# Nanobody mutations against a putative pre-16S rRNA nuclease

The target was a putative pre-16S rRNA nuclease.

Target sequence: MKRYIALDIGDVRIGVARSDIMGIIASPLETINRKKVKSVKRIAEICKENDTNLVVVGIPKSLDGEEKRQAEKVREYIEKLKKEIENLEIIEVDERFSTVIADNILKELNKNGAIEKRKVVDKVAASIILQTYLDMKK

Starting nanobody, numbered sequentially along its chain: QVQLQESGGGLVQAGGSLRLSCAASGTIDNIFYMGWYRQAPGKERELVAGINVFGRTRYADSVKSRFTISRDNAKNTVYLQMNSLKPEDTAVYYCAASTFDNADEYYWGQGTQVTVSS

Predicted structure:
């Protein structure tokens, strides 16, 4: 059994999620600030720490079909990952609603304002991406 | 800090049912996952069932179809409905929780004994 890593790749931040060893439950792992760290190197470290090369990536797609620019940025980043991580297996998932779903979940959990939403929304969105993939496999 | 309190354990005859409850208190706003684990004498603690904030559930193969995990968000409580109980289900049942700040570390309850007689 292998863990899956999921990425919600944004311009400034990358949300990271990880599956359990059974491949059933997605959980948030961390948020990487692309302006402060070498994000490709950090993702390679995460994969090594989790003994996996299985990476699920959300591909943004607009409801109006304006996916080209954002999807191109994500695919360019995936090519950087492939150069750094040997035997990387990329699995693409449609993530059109992951941020909206994450936002709604955080509103329900964070009624008293105890959670700094901006710090966690990206890794919750990555968890939704991963959970979507895990649910499709069943 | 998260505190977990289990209840609902006890003695039941084989084929019977029990419902376990786990109430969470303290700093509960960031709980991402709650689960039930069990430990029989001389054995390692093992997964029974888990549920995350997305409503996704997981079950050990040994309890699939007989046990159901559910969550009451208004009460910050998870339940384990245990049907068709067998003597091999006898164990201490522990509630566990993790948060989305650190999903790798669990908070644990004190445990509740379930004994299934033949």
């Amino acid at each position: 059994m292998k863990r899956y890593i999921a990425l919600d790749i944004g311009d400034v931040r990358i949300g990271v999620a990880r599956s359990d060893i059974m491949g059933i439950i997605a959980s948030p792992l961390e948020t990487i600030n692309r302006k402060k760290v070498k994000s490709v190197k950090r993702i390679a470290e995460i994969c090594k720490e989790n003994d996996t090369n299985l990476v699920v990536v959300g591909i943004p797609k607009s409801l109006d079909g304006e996916e080209k620019r954002q999807a191109e940025k994500v695919r360019e980043y995936i090519e950087k990952l492939k150069k750094e991580i040997e035997n990387l297996e990329i699995i693409e998932v449609d993530e059109r609603f992951s941020t909206v779903i994450a936002d709604n979940i955080l509103k329900e959990l964070n009624k008293n304002g105890a959670i700094e939403k901006r710090k966690v929304v990206d890794k919750v969105a990555a968890s939704i991406i991963l959970q979507t993939y895990l649910d499709m496999k069943k | 800090q998260v505190q977990l309190q289990e209840s609902g354990g006890g003695l039941v005859q084989a084929g019977g049912s029990l419902r376990l409850s786990c109430a969470a208190s303290g700093t509960i706003d960031n709980i991402f996952y709650m689960g039930w684990y069990r430990q029989a004498p001389g054995k390692e603690r093992e997964l029974v069932a888990g549920i995350n904030v997305f409503g996704r559930t997981r079950y050990a193969d040994s309890v699939k179809s007989r046990f159901t995990i559910s969550r009451d968000n208004a009460k910050n409580t998870v339940y384990l409905q245990m049907n068709s109980l067998k003597p091999e289900d006898t164990a201490v049942y522990y509630c566990a929780a993790s948060t989305f700040d650190n999903a790798d570390e669990y908070y644990w309850g004190q445990g509740t004994q379930v004994t299934v007689s033949s």

All structures and changes in binding were computed, not measured.

## The three CDR loops

Round 1 evaluated F32->P in CDR1 and F100->N in CDR3. This binder was predicted to bind more weakly than the starting design, which remained the template, meaning the best design so far. Neither could be placed reliably on the target, so contacts offered no explanation.

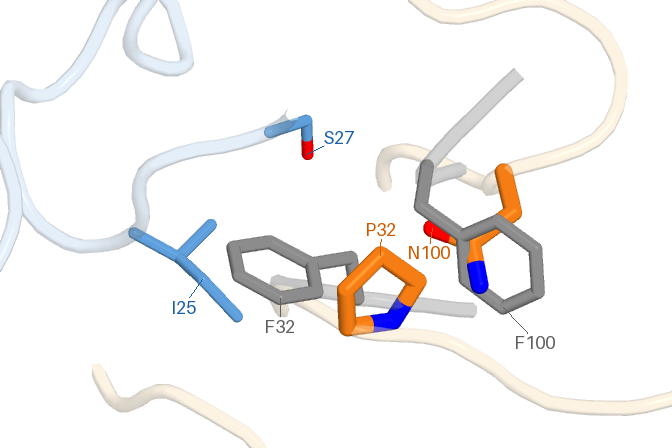
F100->N and F32->P near target I25 and S27, with the old binder laid onto the new pose (old side chains gray, new orange, target residues blue). These views use one predicted model apiece and draw its polar contacts as dashes; the text goes by what most predictions agree on, which may be fewer bonds.

In round 2, for the binder carrying F54->S in CDR2 and D104->E in CDR3, predicted association was disfavored relative to the template. The binding geometry was still uncertain, and neither mutation could be singled out.

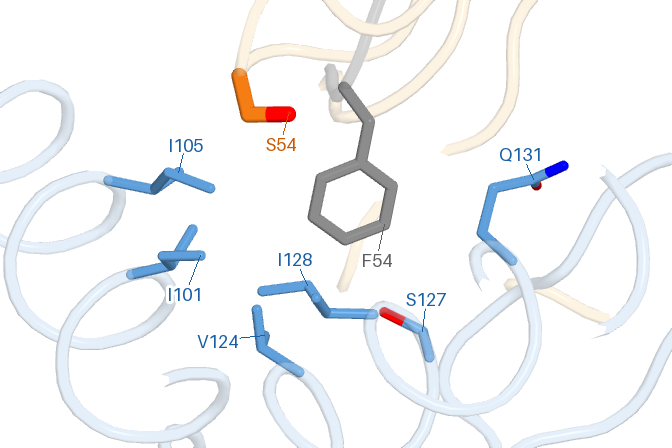
F54->S near target I105, S127, I128 and Q131.

According to the round 3 prediction, the variant with F32->L in CDR1 and N52->L and T57->I in CDR2 bound worse than the template. These aliphatic side chains yielded no dependable pose to interpret.

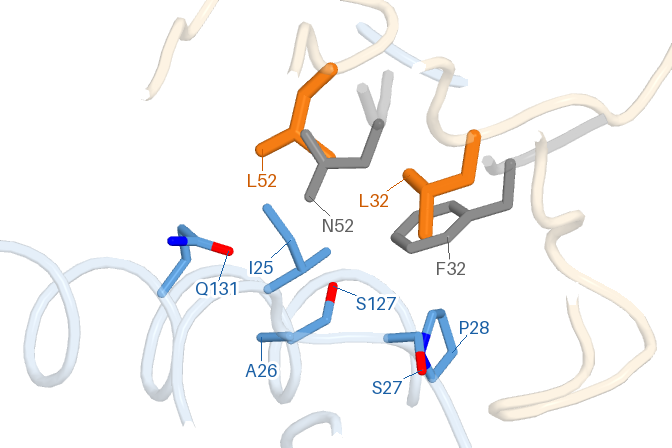
F32->L and N52->L near target I25, P28 and Q131.

Round 4 evaluated D101->E in CDR3. This binder was predicted to bind more strongly and became the template. A defined pose emerged, with binder E101 grazing target I115, V120 and K123. Glutamate carries the same charge one methylene farther out and may have better approached target K123, although such light contacts did not fully explain the gain.

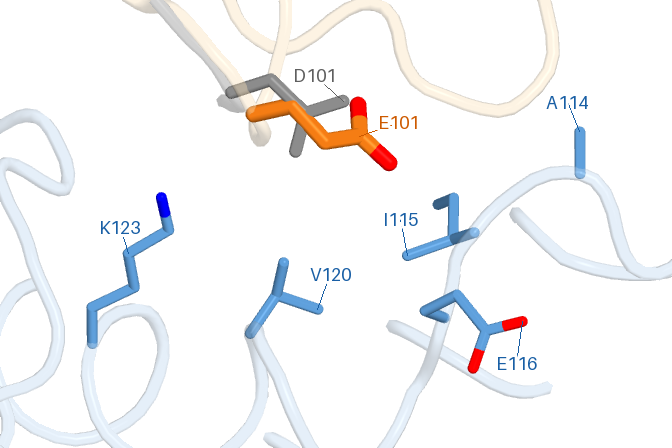
D101->E near target I115, V120 and K123.

## CDR1 and CDR2 opposite target I25 and Q131

In round 5, with D29->A in CDR1 and N52->F and V53->L in CDR2, modelled association was strongly disfavored. In the template, binder D29 skimmed the region around target N112, binder V53 rested on target L109, and binder N52 lay against target I25 while hydrogen bonding to target Q131. The variant had no reliable pose. Phenylalanine cannot supply that hydrogen bond, which was one possible cause.

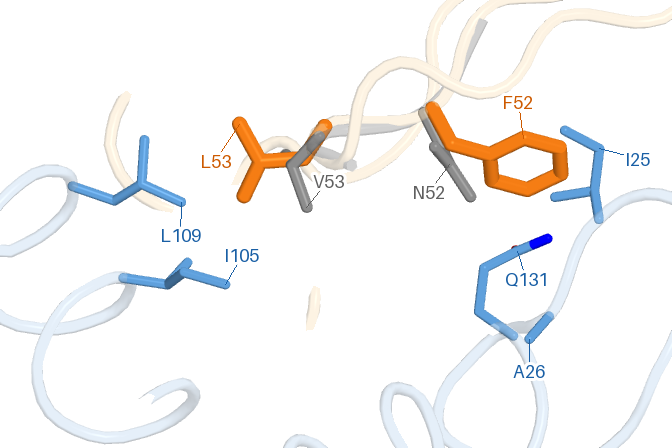
N52->F and V53->L near target I25, L109 and Q131, with the variant laid onto the earlier pose.

In round 6, the D29->G, V53->T and R56->Y variant was predicted to bind far worse than the template. Binder R56, in CDR2, had leaned on target Q131 and formed a salt bridge with target D135. Tyrosine removed the charge, while threonine made the residue facing target L109 more polar. Either change, or the flexibility of glycine, could have left the pose undefined.

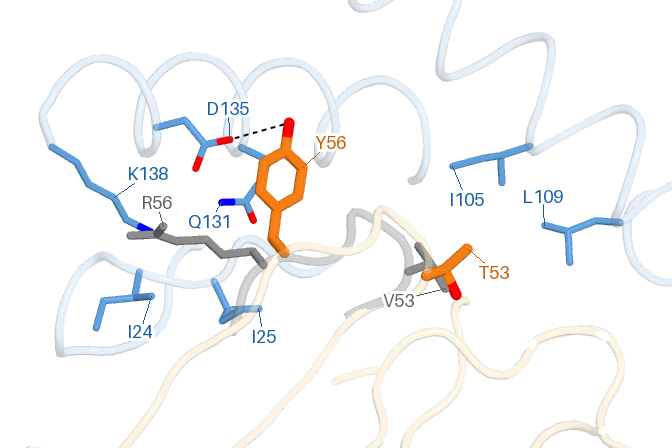
R56->Y and V53->T near target L109, Q131 and D135.

Round 7 evaluated N52->I alone. This binder was predicted to bind far more weakly than the template, and its placement became uncertain. Isoleucine could in principle pack against target I25 but cannot replace the hydrogen bond to target Q131. The site therefore appeared to need the polarity or shape of asparagine, consistent with the earlier leucine and phenylalanine variants.

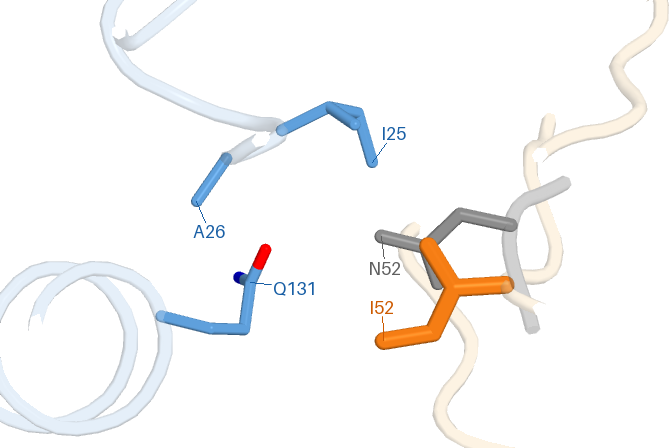
N52->I near target I25, A26 and Q131.

In round 8, for the binder carrying T27->N, D29->I and F32->M, all in CDR1, computed association was strongly disfavored. Binder T27 had made no persistent contact and D29 only light ones, whereas binder F32 had covered target A26, S27 and P28. Losing that flat ring was a plausible cause, but the variant gave no trustworthy pose to confirm it.

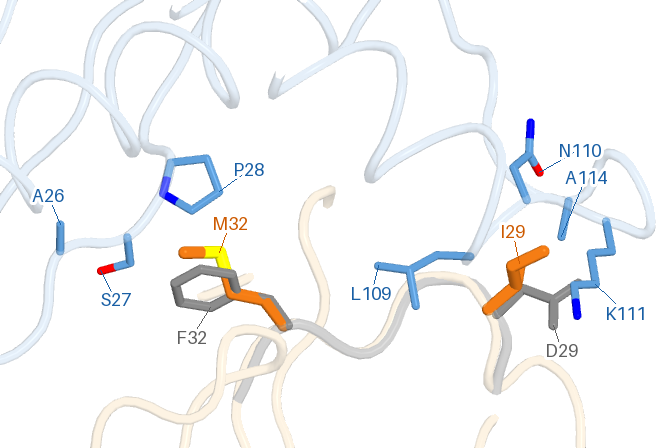
F32->M and D29->I near target S27, P28 and L109, with the variant laid onto the earlier pose.

According to the round 9 prediction, the F32->R, N52->I and Y59->V variant bound far worse than the template. It had no settled pose. Binder Y59, in CDR2, had lacked steady target contact. Because N52->I alone had already caused a large predicted loss, little could be inferred about the other mutations.

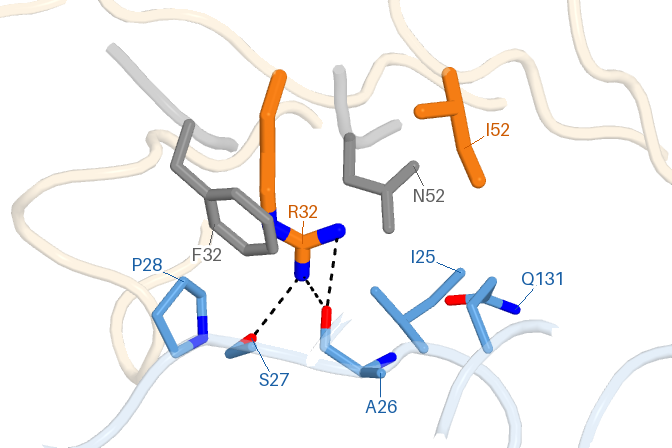
F32->R and N52->I near target I25, P28 and Q131.

Round 10 evaluated R56->D alone. This binder was predicted to bind far more weakly than the template and could not be positioned confidently. A short acidic side chain had replaced the salt-bridge partner of target D135, probably turning attraction into repulsion and sacrificing the packing against target Q131.

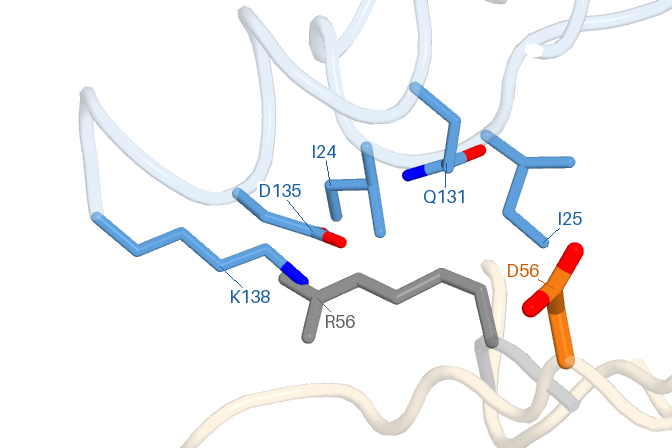
R56->D near target Q131, D135 and K138.

## The target surface from R18 to L29 and its surroundings

In round 11, with F32->Y, R56->L and D104->S, predicted association was strongly disfavored, and no clear pose remained. The mutations removed the charges that had paired binder R56 with target D135 and binder D104 with target R18. Those losses could have masked any effect of tyrosine beside target A26 to P28.

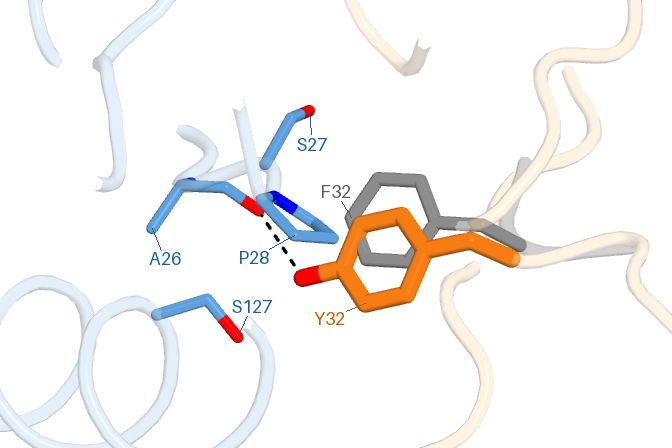
F32->Y near target A26, S27 and P28.

In round 12, the F32->Y and D104->W variant was predicted to bind better, and it became the template. Binder Y32 kept the packing on target A26, S27 and P28 and added a hydrogen bond to the A26 backbone. Binder W104 gave up the salt bridge but spread across target R18, S19, D20, S27 and L29, hydrogen bonding to the target P28 backbone. Elsewhere, the backbone of binder F100 lost its hydrogen bond to target K123. The broad indole ring plausibly outweighed these losses, although neither mutation was tested alone.

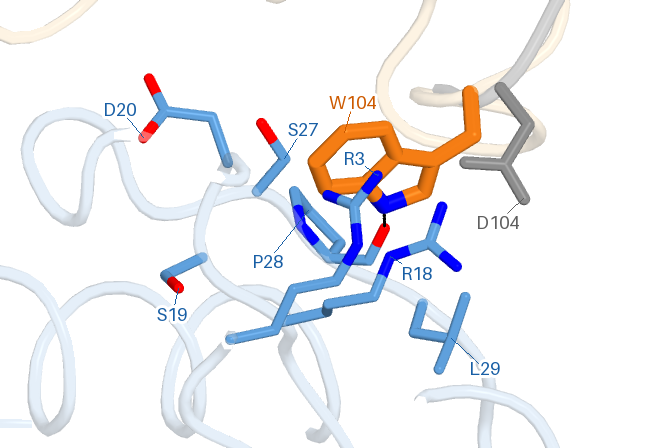
D104->W near target R18, S19, D20, P28 and L29.

Round 13 evaluated F54->L, R56->S and R58->K in CDR2. This binder was predicted to bind far more weakly than the template. Binder L54 retained target I128 but lost I105. Binder S56 still met target Q131 but lacked the salt bridge to D135, and binder K58 kept target I24 and I25 while losing the salt bridge to D20. Removing a positive charge near target K138 and restoring the backbone hydrogen bond to target K123 evidently did not compensate.

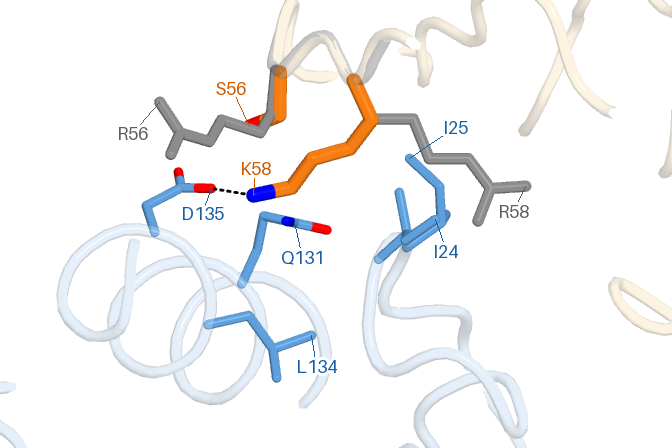
R58->K and R56->S near target I24, I25, Q131 and D135, with the old binder laid onto the new pose.

## Target loops around A114, I24 and P28

In round 14, for the binder carrying I28->T and D29->F in CDR1 and F100->A in CDR3, modelled association was favored, and all three mutations were carried forward. Binder T28, at a position previously without steady contact, brushed target A114. So did binder F29, which gave up the aspartate's hydrogen bond to target N112. Binder F100 had packed against target L109 and V124, whereas A100 only grazed target P28, V120, K123 and V124. These lighter contacts did not explain the improvement.

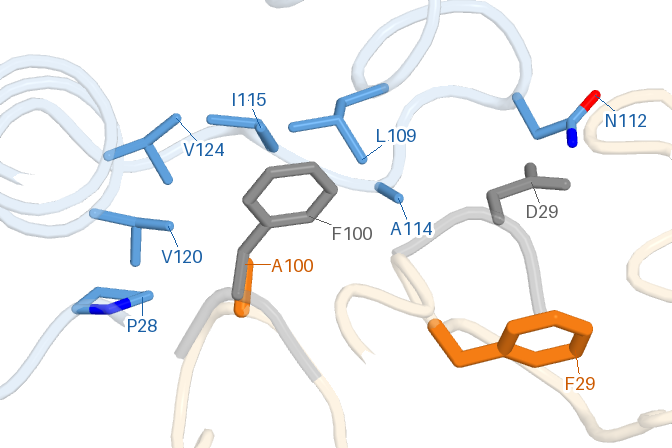
F100->A and D29->F near target L109, N112, A114 and V124.

According to the round 15 prediction, the N30->I, R58->I and W104->G variant bound worse than the template. Binder G104 kept only glancing contact with target R18, P28 and L29, and binder I58 packed against target D20 without a salt bridge. In CDR1, binder I30 retained target L109 but traded A114 and I115 for packing and a backbone hydrogen bond with target E116. Binder F29 gained target K117, while binder Y32 shifted from target A26 and S27 toward V124, ceding the A26 hydrogen bond to binder N52. Removal of the indole was a likely cause, though it was not isolated.

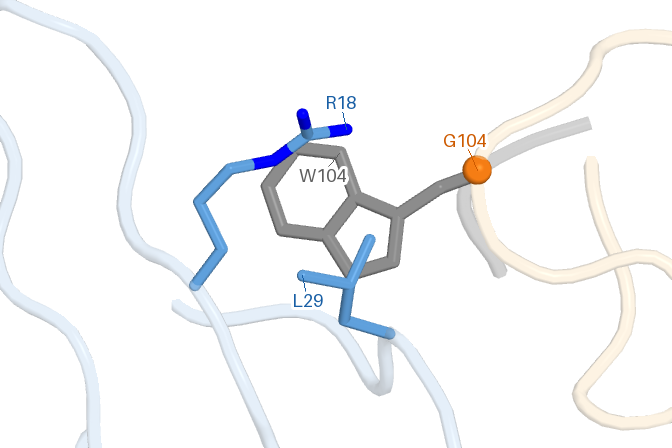
W104->G near target R18 and L29, with the old binder laid onto the new pose.

Round 16 evaluated Y32->F, R58->L and N102->D. This binder was predicted to bind more strongly and became the template. Binder L58 lost the salt bridge but nestled against target D20, M22, I24 and I25, a largely hydrophobic patch that plausibly suited leucine. Binder F32 kept target S27 and P28 but released A26, whose backbone instead hydrogen bonded to binder N52 as that residue left target I25. Position 102 in CDR3 made no lasting contact before or after. The gain could not be assigned to one mutation.

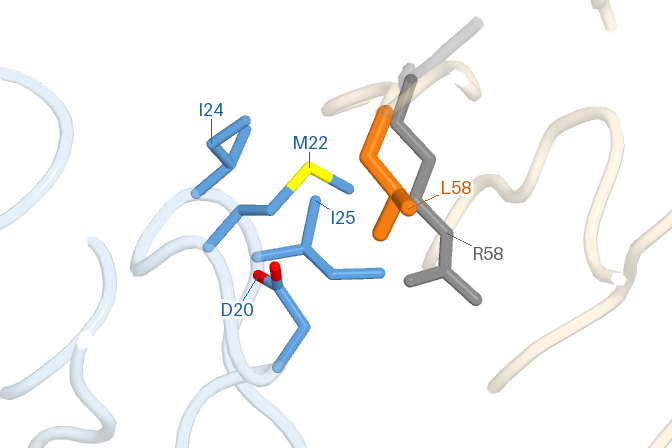
R58->L near target D20, M22, I24 and I25.

In round 17, with N30->I in CDR1, T57->A in CDR2 and A103->S in CDR3, predicted association was disfavored, and the template was retained. Binder I30 packed more firmly on target L109, and binder A57, like the threonine, only skimmed target I24 and I25. Binder S103 stayed on target P28 and added a hydrogen bond to its backbone. Binder F32 gained target S127, while binder W104 lost target S19. The contacts, mostly gains, left the decline unexplained.

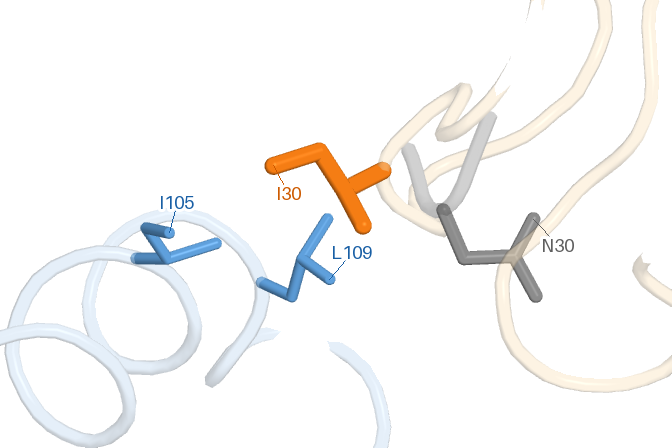
N30->I near target I105 and L109.

## The whole interface

The best design came from round 16. It carried I28->T, D29->F, R58->L, F100->A, D101->E, N102->D and D104->W, had a confidently modelled interface, and was predicted to bind far better than the start.

Final sequence: QVQLQESGGGLVQAGGSLRLSCAASGTTFNIFYMGWYRQAPGKERELVAGINVFGRTLYADSVKSRFTISRDNAKNTVYLQMNSLKPEDTAVYYCAASTAEDAWEYYWGQGTQVTVSS

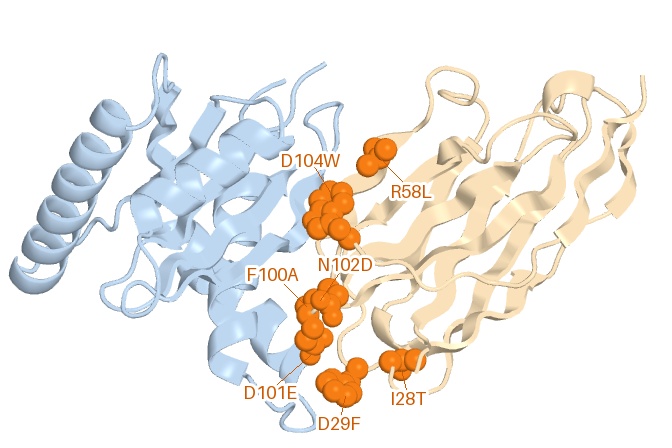
The final complex, with the target pale blue, the binder pale orange and side chains differing from the start as orange spheres.

The predictions favored polar anchors in CDR2, where single mutations gave the clearest evidence: asparagine at binder position 52, hydrogen bonded to target Q131 and the A26 backbone, and arginine at 56, paired with target D135. They also preferred glutamate over aspartate at binder position 101, beside target V120 and K123.

Less directly, they favored aromatic and hydrophobic packing around those anchors. Binder W104 covered target R18, S19, S27 and L29, binder F32 lay on target S27 and P28, binder F54 met target I105 and I128, and binder L58 occupied the patch around target M22 and I24. Binder F29, Y33, V53 and A103 added packing on target A114, I25, I105 and P28, respectively.

The predictions argued against hydrophobic residues at binder position 52 and loss of the positive charge at 56, and more tentatively against nonaromatic residues at 32, 54 or 104. The salt bridges to target R18 and D20 appeared dispensable when suitable packing took their place.